A glutamate sits at the start of a helix in PqqA binding protein, a target from Alphaproteobacteria, with an aspartate on one side and an isoleucine on the other. Our starting nanobody settles over this small patch of charge and grease. All structures and binding outcomes here are computed, not measured.

The target: MAGAVVFGEDSVPHLPRGVRLKFDTPRDQWVLLAPERMFVLDEIAHEIIKCCDGEANVAAIVDDLSGRFEAPRDAVAKDVIALLQDFADKGVMDA

The starting nanobody: DVQLQASGGGSVQAGGSLRLSCVASQNLPDDYEMGWYRQVPGSQRERVALIKNSFILYAGSVEGRFTISRDNAKNSIYLQMNNLKPEDSAVYYCRAIRNRNYWGQGTQVTVSS

A model of the two together, with the target as the first chain:
Amino acid sequence: MAGAVVFGEDSVPHLPRGVRLKFDTPRDQWVLLAPERMFVLDEIAHEIIKCCDGEANVAAIVDDLSGRFEAPRDAVAKDVIALLQDFADKGVMDA
Amino acid sequence: DVQLQASGGGSVQAGGSLRLSCVASQNLPDDYEMGWYRQVPGSQRERVALIKNSFILYAGSVEGRFTISRDNAKNSIYLQMNNLKPEDSAVYYCRAIRNRNYWGQGTQVTVSS
């Protein structure tokens, strides 16, 4: 169902069933594996997805990441939500 | 095909400063993750600093001493290294990643006591 998930600060993100992180050793990169698909992750995307455990909401993830990243909370929140929404639109993030 | 050219390494006494530069062969938008890594012979390459959009991340060992920055007009990232310590001695590499990994040639940093 297209558009079923819209991310905001109250959303609680998790990887859907059948989607997992994996390190692609031959290419020295993290990937998000889904059935019949693979998405290359940069290191920052990997850090965000590691927080998506089905327990923390986006607000908590943003608070944790903004404490570790040198950026205003608003900017971090916007970028985190944009990443999560993009992955949800691709079917590899749920809430 | 992205080519990365790192420069700015050298020898400096402890407490000194150096600025590393990494120039890309083409424009890399802010959503391209770029960063600096370093390697001491016989050890694994370690992450030093990353930059992507609003995100900047530092290794704990360099936080407060190193600053990563990006100048898109010059297709470059920089690493300002202040208060250098002998344990910062390493070959420093820049990296760009989106769908593929691109690594620069290393530039040697040597910090003497």
């Amino acid at each position: 169902m297209a558009g079923a998930v819209v991310f905001g600060e109250d959303s609680v993100p998790h990887l859907p069933r059948g989607v997992r992180l994996k390190f692609d050793t031959p290419r020295d990169q993290w990937v998000l594996l889904a059935p019949e698909r693979m998405f290359v992750l940069d290191e920052i995307a990997h850090e965000i997805i590691k927080c998506c455990d089905g327990e923390a909401n986006v607000a908590a993830i943003v608070d944790d990441l903004s404490g570790r990243f040198e950026a205003p909370r608003d900017a971090v929140a916007k970028d985190v939500i944009a990443l999560l929404q993009d992955f949800a639109d691709k079917g590899v993030m749920d809430a | 095909d992205v080519q990365l050219q790192a420069s700015g390494g050298g020898s400096v006494q402890a407490g000194g400063s150096l600025r590393l530069s990494c120039v890309a062969s083409q424009n890399l938008p802010d959503d391209y993750e770029m960063g600096w890594y370093r390697q001491v012979p016989g050890s694994q390459r370690e992450r030093v600093a990353l930059i992507k959009n609003s995100f900047i991340l530092y290794a704990g060992s360099v936080e407060g001493r190193f600053t990563i920055s990006r100048d898109n007009a010059k297709n470059s990232i920089y690493l300002q290294m202040n208060n250098l310590k002998p344990e910062d001695s390493a070959v420093y590499y820049c990296r760009a990643i989106r769908n593929r990994n691109y690594w620069g040639q290393g530039t040697q940093v040597t910090v003497s006591s």

Numbering runs sequentially along each chain, with no antibody scheme. That glutamate is the target's Glu43, between Asp42 and Ile44. Changes are always in the nanobody, and the residues they touch belong to the target. Each trial builds on the running best, initially the starting design.

## Trial 1: positions 55 and 95

Phe55Asn+Arg95Trp replaces a CDR2 ring nestled among the target's Ile44, Ile48, Phe69, Val76 and Asp79, and a CDR3 arginine that pairs with Glu43 and hydrogen-bonds to the Asp28 backbone. When it is applied, binding is expected to weaken. No reliable pose emerges, so we cannot tell whether lost packing or lost charge matters more.

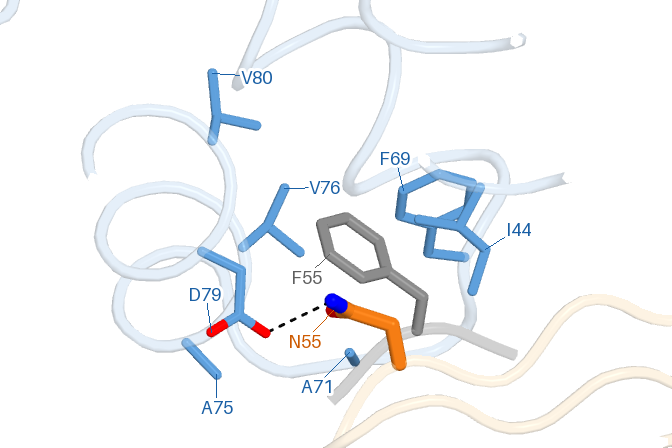
Phe55Asn near target Ile44, Phe69 and Val76, with the old side chain gray, the new one orange and target residues blue. The close-ups each come from a single predicted structure, whose polar contacts are dashed; the text follows the consensus of the predictions, so the two can differ.

## Trial 2: positions 52 and 54

In CDR2, Lys52His+Ser54Leu alters a lysine that salt-bridges to Asp42 and leans on Ile44, and a serine hydrogen-bonded to Asp79 and the Ala75 backbone. Against the running best, the prediction is far worse. The pose is again uncertain, though giving up polar partners for two aspartates is a plausible cost.

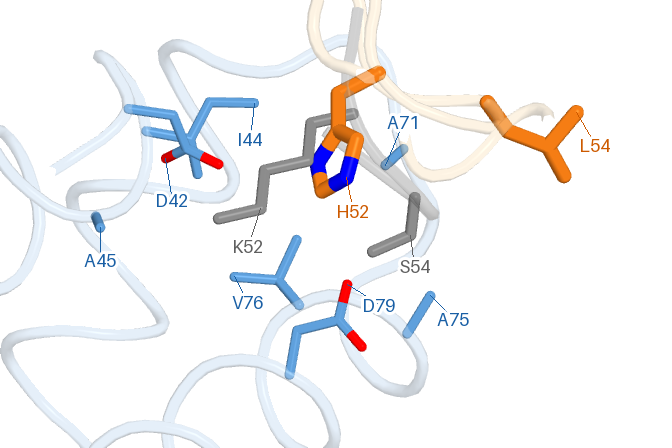
Lys52His+Ser54Leu beside target Asp42, Ile44, Ala75 and Asp79.

## Trial 3: positions 55 and 56

Phe55Arg+Ile56Thr changes the ring and its neighbour, whose backbone bonds to that of Glu70. Predicted affinity falls. Arg55 reaches Ala75 and pairs with Asp79 but leaves the hydrophobic pocket, while Thr56 loses the backbone bond. One salt bridge apparently cannot repay these losses.

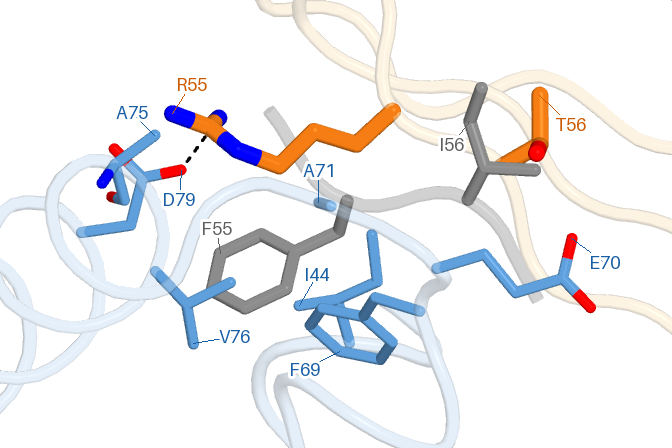
Phe55Arg+Ile56Thr with target Phe69, Glu70, Ala75 and Asp79.

## Trial 4: positions 97 and 98

In CDR3, Ile97 rests on Asp42 and Arg98 grazes Val40. With Ile97Phe+Arg98His, modelled binding stays about the same. Phe97 adds packing on Val40, His98 makes no lasting contact, and Arg95 loses its salt bridge. Gains and losses may cancel, and the starting design stays.

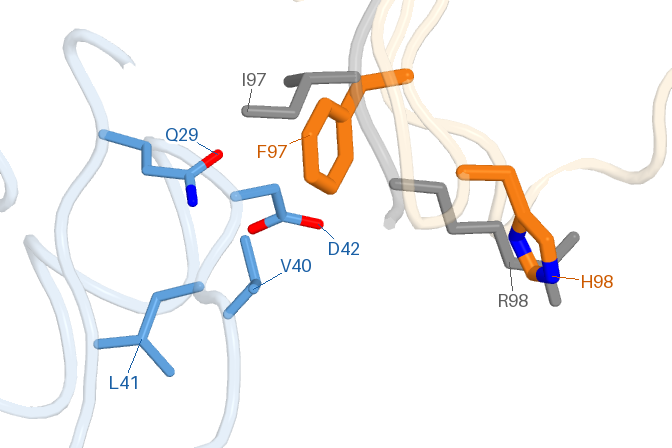
Ile97Phe+Arg98His near target Val40 and Asp42.

## Trial 5: positions 58 and 101

Tyr58Lys+Asn101Gln swaps a CDR2 tyrosine that skims Glu70 and a CDR3 asparagine bonded to the backbones of Arg27 and Asp28. The prediction improves, making this the running best. Lys58 forms a salt bridge with Glu70, and Gln101 keeps the Arg27 bond. The added positive charge probably suits this acidic surface, though neither change is tested alone.

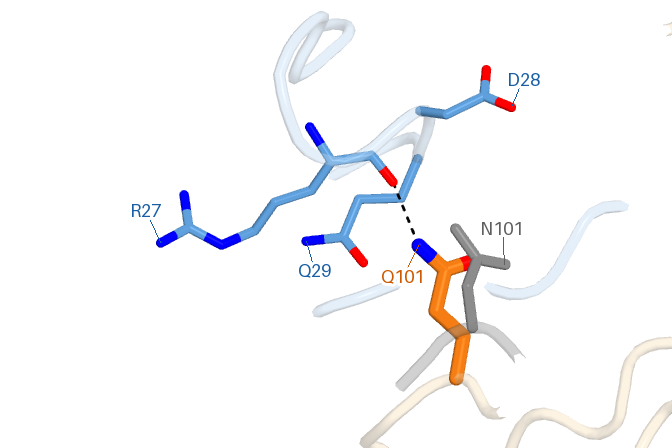
Asn101Gln beside target Arg27, Asp28 and Gln29.

## Trial 6: positions 54 and 101

Ser54 now only brushes the target around Ala75 and Asp79, while Gln101 holds the Arg27 backbone. With Ser54Glu+Gln101Glu, predicted affinity drops sharply. Glu54 lies against Ala75 and Glu101 loses steady contact. Both bring negative charge toward an acidic face, so repulsion is a likely cause.

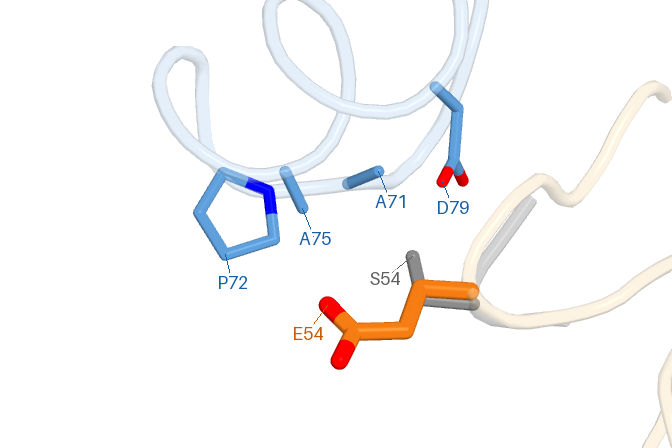
Ser54Glu near target Pro72, Ala75 and Asp79.

## Trial 7: positions 55 and 57

Phe55Trp+Leu57Val enlarges the ring in the pocket and shortens a CDR2 leucine resting on Phe69. Binding is expected to strengthen, and both changes carry forward. Trp55 keeps the ring's contacts, extends to Ile48 and Leu65, and hydrogen-bonds to Asp79, while Val57 touches Ile44 and Phe69. Tryptophan seems well matched here, offering a broad hydrophobic face plus a ring NH for the aspartate.

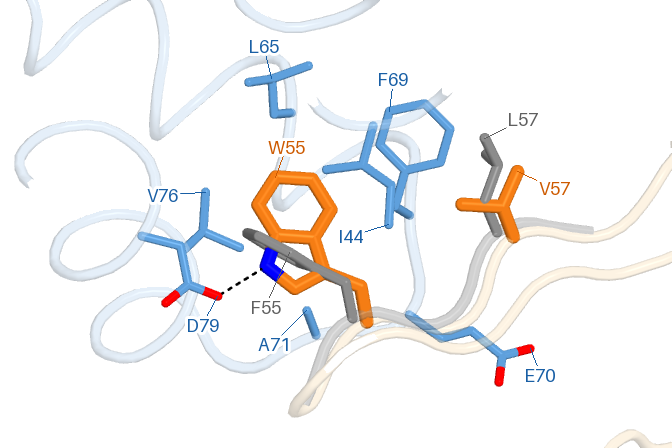
Phe55Trp+Leu57Val among target Ile44, Leu65, Phe69 and Asp79.

## Trial 8: positions 95 and 101

Arg95Val+Gln101Ile puts hydrophobic side chains in place of the partners of Glu43 and the Arg27 backbone. The variant is modelled as far worse than the running best. Val95 loses touch with the target, and Ile101 merely packs on Gln29. That packing probably cannot replace a salt bridge and a hydrogen bond.

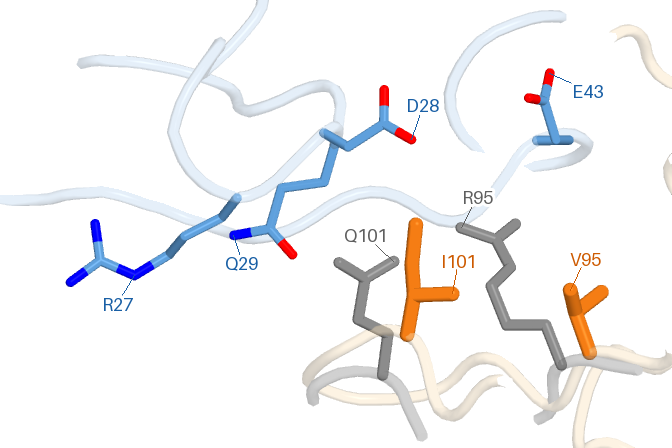
Arg95Val+Gln101Ile with target Arg27, Gln29 and Glu43.

## Trial 9: positions 54 and 101

Ser54Tyr+Gln101Tyr replaces the loosely held serine near Ala75 and the glutamine bonded to Arg27. Predicted affinity declines steeply. Yet Tyr54 packs on Ala75, and Tyr101 meets Gln29 and Val40 and bonds to the Trp30 and Leu41 backbones. These contacts don't explain the result, although packing lost by the nanobody's Tyr37, Trp55 and Val57 hints at a shifted fit.

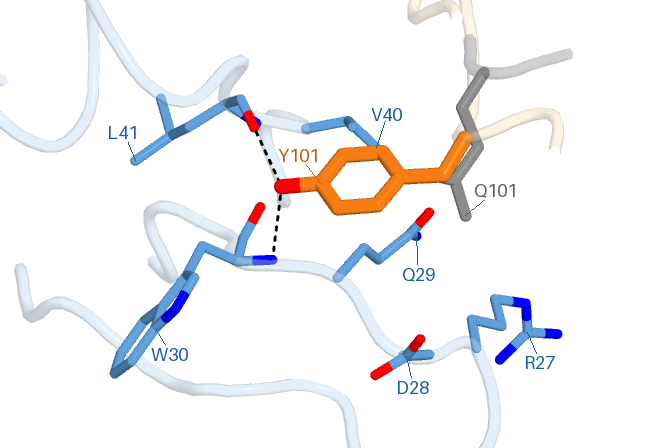
Gln101Tyr among target Gln29, Trp30, Val40 and Leu41.

## Trial 10: positions 52 and 54

Lys52Ala+Ser54Ala trims the lysine on Asp42 and Ile44, along with the lightly engaged serine. Binding is expected to weaken. Ala54 grazes the same residues as before, but Ala52 hardly reaches Ile44 and has nothing to offer Asp42. The missing lysine is the likelier cause.

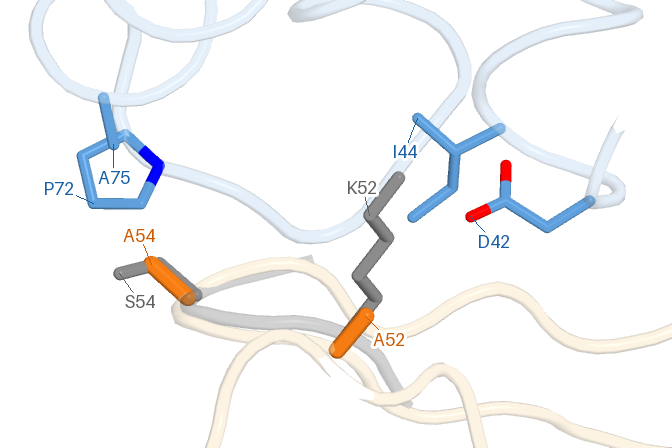
Lys52Ala+Ser54Ala near target Asp42, Ile44 and Ala75.

## Trial 11: positions 33 and 56

In CDR1, Glu33 hydrogen-bonds to the backbones of Glu43 and Ile44 despite the like charge of nearby Asp42, while Ile56 lies along Glu70. Glu33Ser+Ile56Thr is predicted to be far worse. Thr56 keeps its backbone bond and adds another to Glu70, but Ser33 only packs on Asp42. Glu33 probably caps the helix, accepting bonds from exposed backbone NH groups that serine cannot reach.

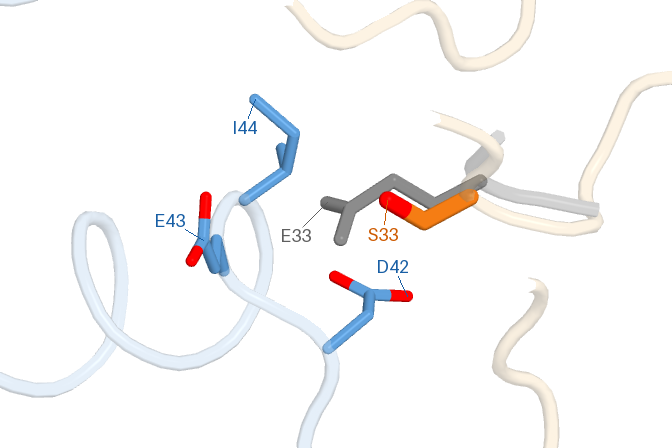
Glu33Ser beside target Asp42, Glu43 and Ile44.

## Trial 12: positions 56 and 97

Ile56Gly+Ile97Leu changes the isoleucines on Glu70 and Asp42. Modelled affinity falls a long way. Leu97 still covers Asp42, but Gly56 loses both the packing and the backbone bond to Glu70. Glycine's flexibility may loosen the loop carrying Trp55.

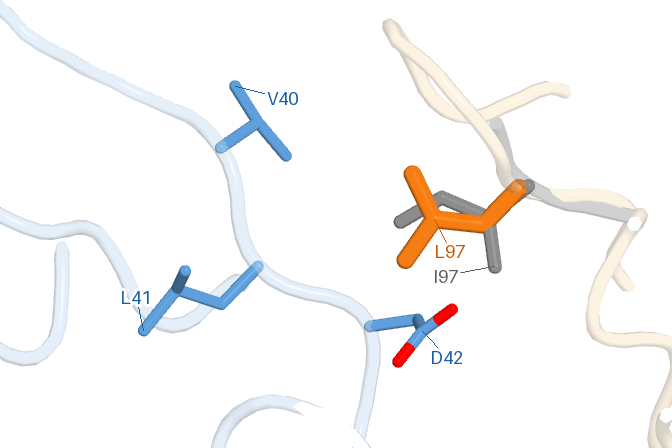
Ile97Leu near target Val40, Leu41 and Asp42.

## Trial 13: positions 54 and 57

Ser54 skims Pro72 and Ala75, and Val57 touches Ile44 and Phe69. With Ser54Arg+Val57Ile, binding is expected to strengthen, and this becomes the running best. Arg54 lies across Pro72 and Ala75 to pair with Asp74, while Ile57 stays on Phe69. The nanobody's framework also gains salt bridges, Arg45 to Asp28 and Arg47 to Glu47. Better charge matching is the likely benefit.

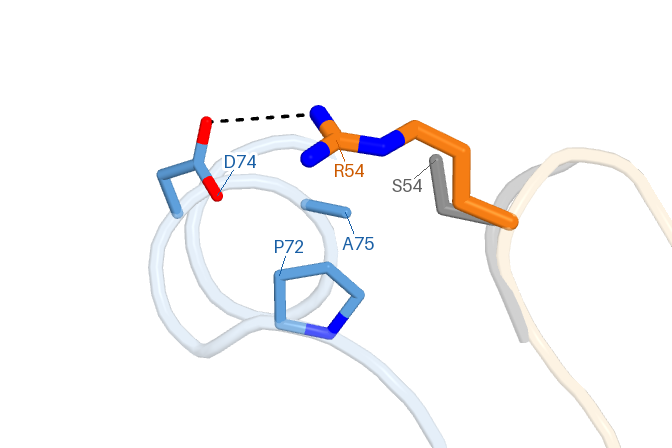
Ser54Arg with target Pro72, Asp74 and Ala75.

## Trial 14: positions 33 and 95

Glu33Ile+Arg95Phe replaces the helix cap and the arginine paired with Glu43. The prediction is far worse than for the running best. The model cannot place this nanobody confidently, perhaps because neither new side chain can make the polar bonds around Glu43.

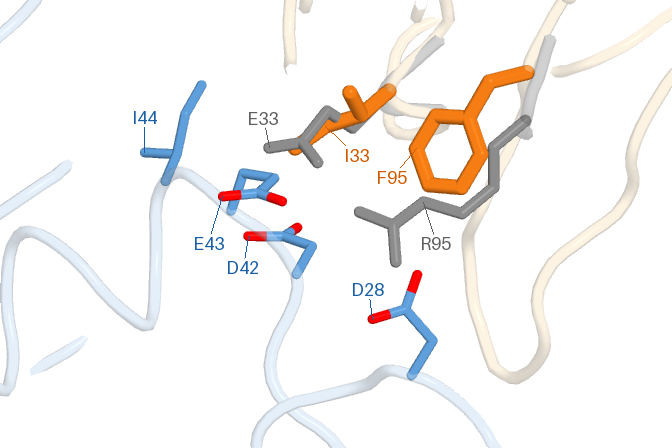
Glu33Ile+Arg95Phe near target Asp42, Glu43 and Ile44.

## Trial 15: positions 57 and 95

Ile57Leu+Arg95Leu alters the contacts with Phe69 and Glu43. Predicted affinity decreases sharply. Leu57 still sits on Phe69, as it did at the start, but Leu95 makes no stable contact, and the nanobody's Tyr37 also lets go of Glu43. Suspicion falls mainly on the missing arginine.

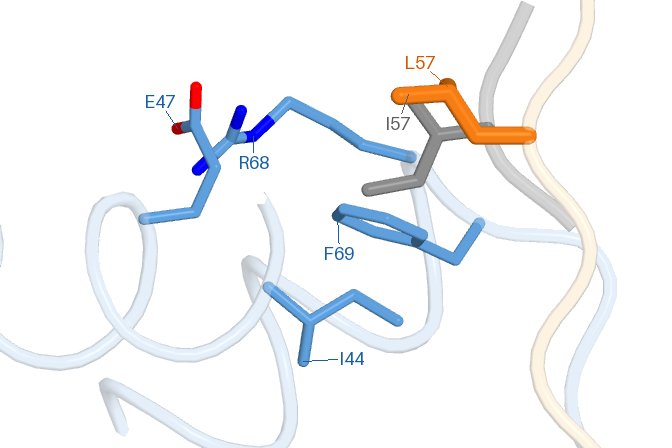
Ile57Leu beside target Ile44 and Phe69.

## Trial 16: positions 52 and 57

Lys52Leu+Ile57His replaces the partner of Asp42 and Ile44, and the residue on Phe69. Binding is expected to weaken greatly. Leu52 keeps Ile44 and His57 keeps Phe69, but the salt bridge to Asp42 disappears. That loss, and a more polar group against Phe69, may both contribute.

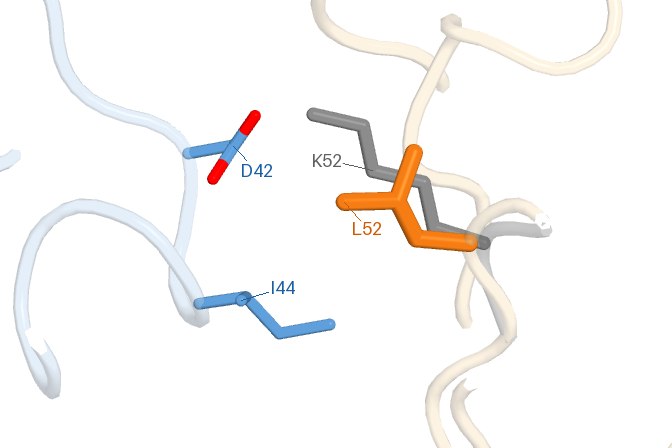
Lys52Leu with target Asp42 and Ile44.

## Trial 17: positions 52 and 97

Lys52Tyr+Ile97Asn changes two residues that meet Asp42, one by charge and one by packing. The variant is predicted to trail the running best. Tyr52 touches Ile44, and Asn97 scarcely reaches Asp42. Once more, hydrophobic contact at 52 appears insufficient without the charge.

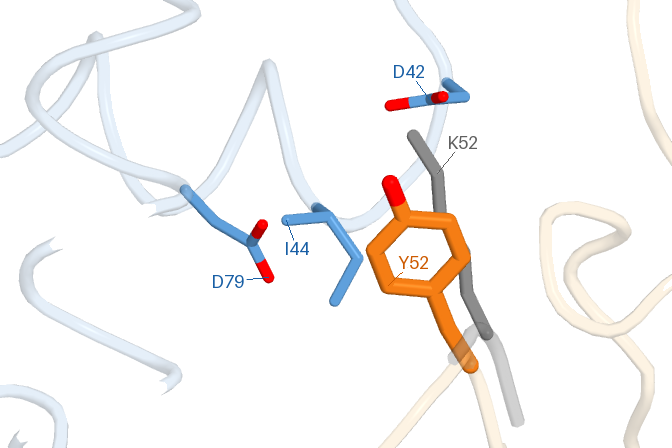
Lys52Tyr near target Asp42, Ile44 and Asp79.

## Trial 18: positions 54 and 58

Arg54 pairs with Asp74, while Lys58 by now only grazes Glu70. With Arg54Leu+Lys58Gly, modelled affinity decreases. Leu54 preserves the packing on Pro72 and Ala75 without the salt bridge, and Gly58 makes no steady contact. This suggests that positive charge in CDR2 matters beyond packing.

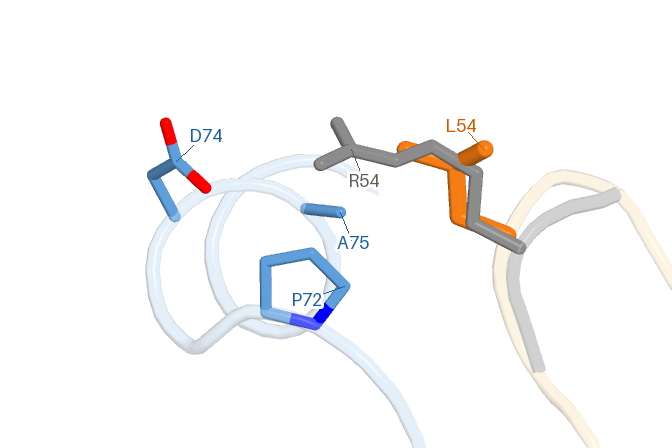
Arg54Leu beside target Pro72, Asp74 and Ala75.

## Trial 19: positions 33 and 101

Glu33Asn+Gln101Trp replaces the helix cap and a glutamine now bonded to both Gln29 and the Arg27 backbone. Binding is expected to weaken substantially. Asn33 hydrogen-bonds to Glu43 but loses the backbone bonds, and Trp101 just brushes Gln29. Neither seems to reproduce the old polar fit.

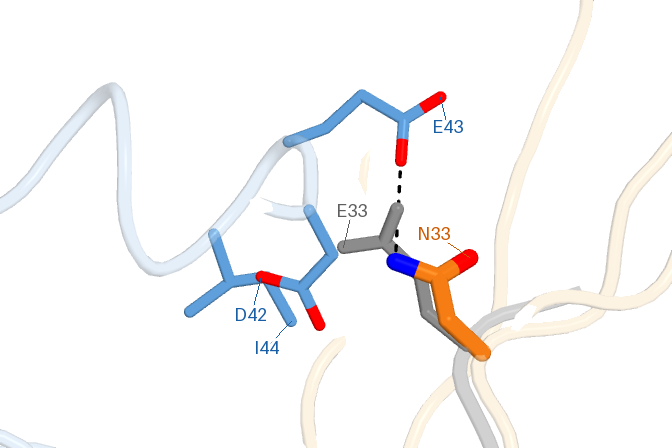
Glu33Asn with target Asp42, Glu43 and Ile44.

## What the target wants

The overall best is the design from trial 13, carrying Ser54Arg+Phe55Trp+Leu57Ile+Tyr58Lys+Asn101Gln. It has a confidently modelled interface and is predicted to bind far better than the start.

The final nanobody: DVQLQASGGGSVQAGGSLRLSCVASQNLPDDYEMGWYRQVPGSQRERVALIKNRWIIKAGSVEGRFTISRDNAKNSIYLQMNNLKPEDSAVYYCRAIRNRQYWGQGTQVTVSS

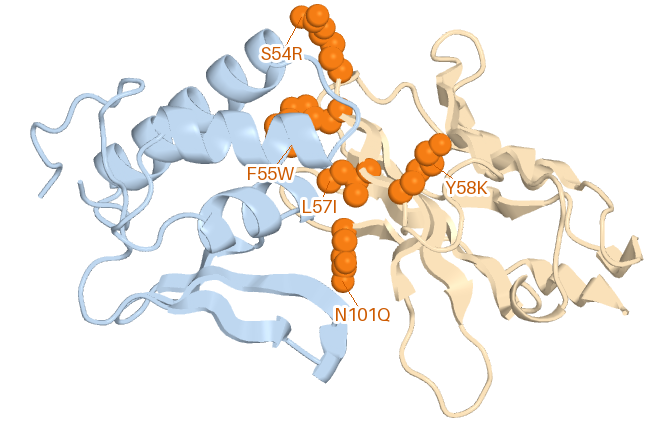
The final complex, with the target pale blue, the nanobody pale orange and side chains that differ from the start as orange spheres.

Changes came in pairs, so individual roles are inferences. The predictions favor positive side chains facing the target's acids: Lys52 for Asp42, Arg54 for Asp74, and Arg95 for Glu43, supported by framework Tyr37 and Arg47. Lys58 may help, though its salt bridge comes and goes. The nanobody's Glu33 is the acidic exception, apparently valuable for capping the helix.

They also favor a large aromatic at 55, ideally tryptophan, in the pocket lined by the target's Ile44, Ile48, Leu65, Phe69 and Val76. Beside it, they prefer isoleucine at 56, backbone-bonded to Glu70, and an aliphatic side chain at 57 on Phe69. In CDR3, a hydrophobic residue suits 97, and a neutral amide suits 101.

The things to avoid are extra negative charge, small or polar residues at 55, glycine at 56, and trading the polar bonds at 33, 52, 95 or 101 for hydrophobic bulk.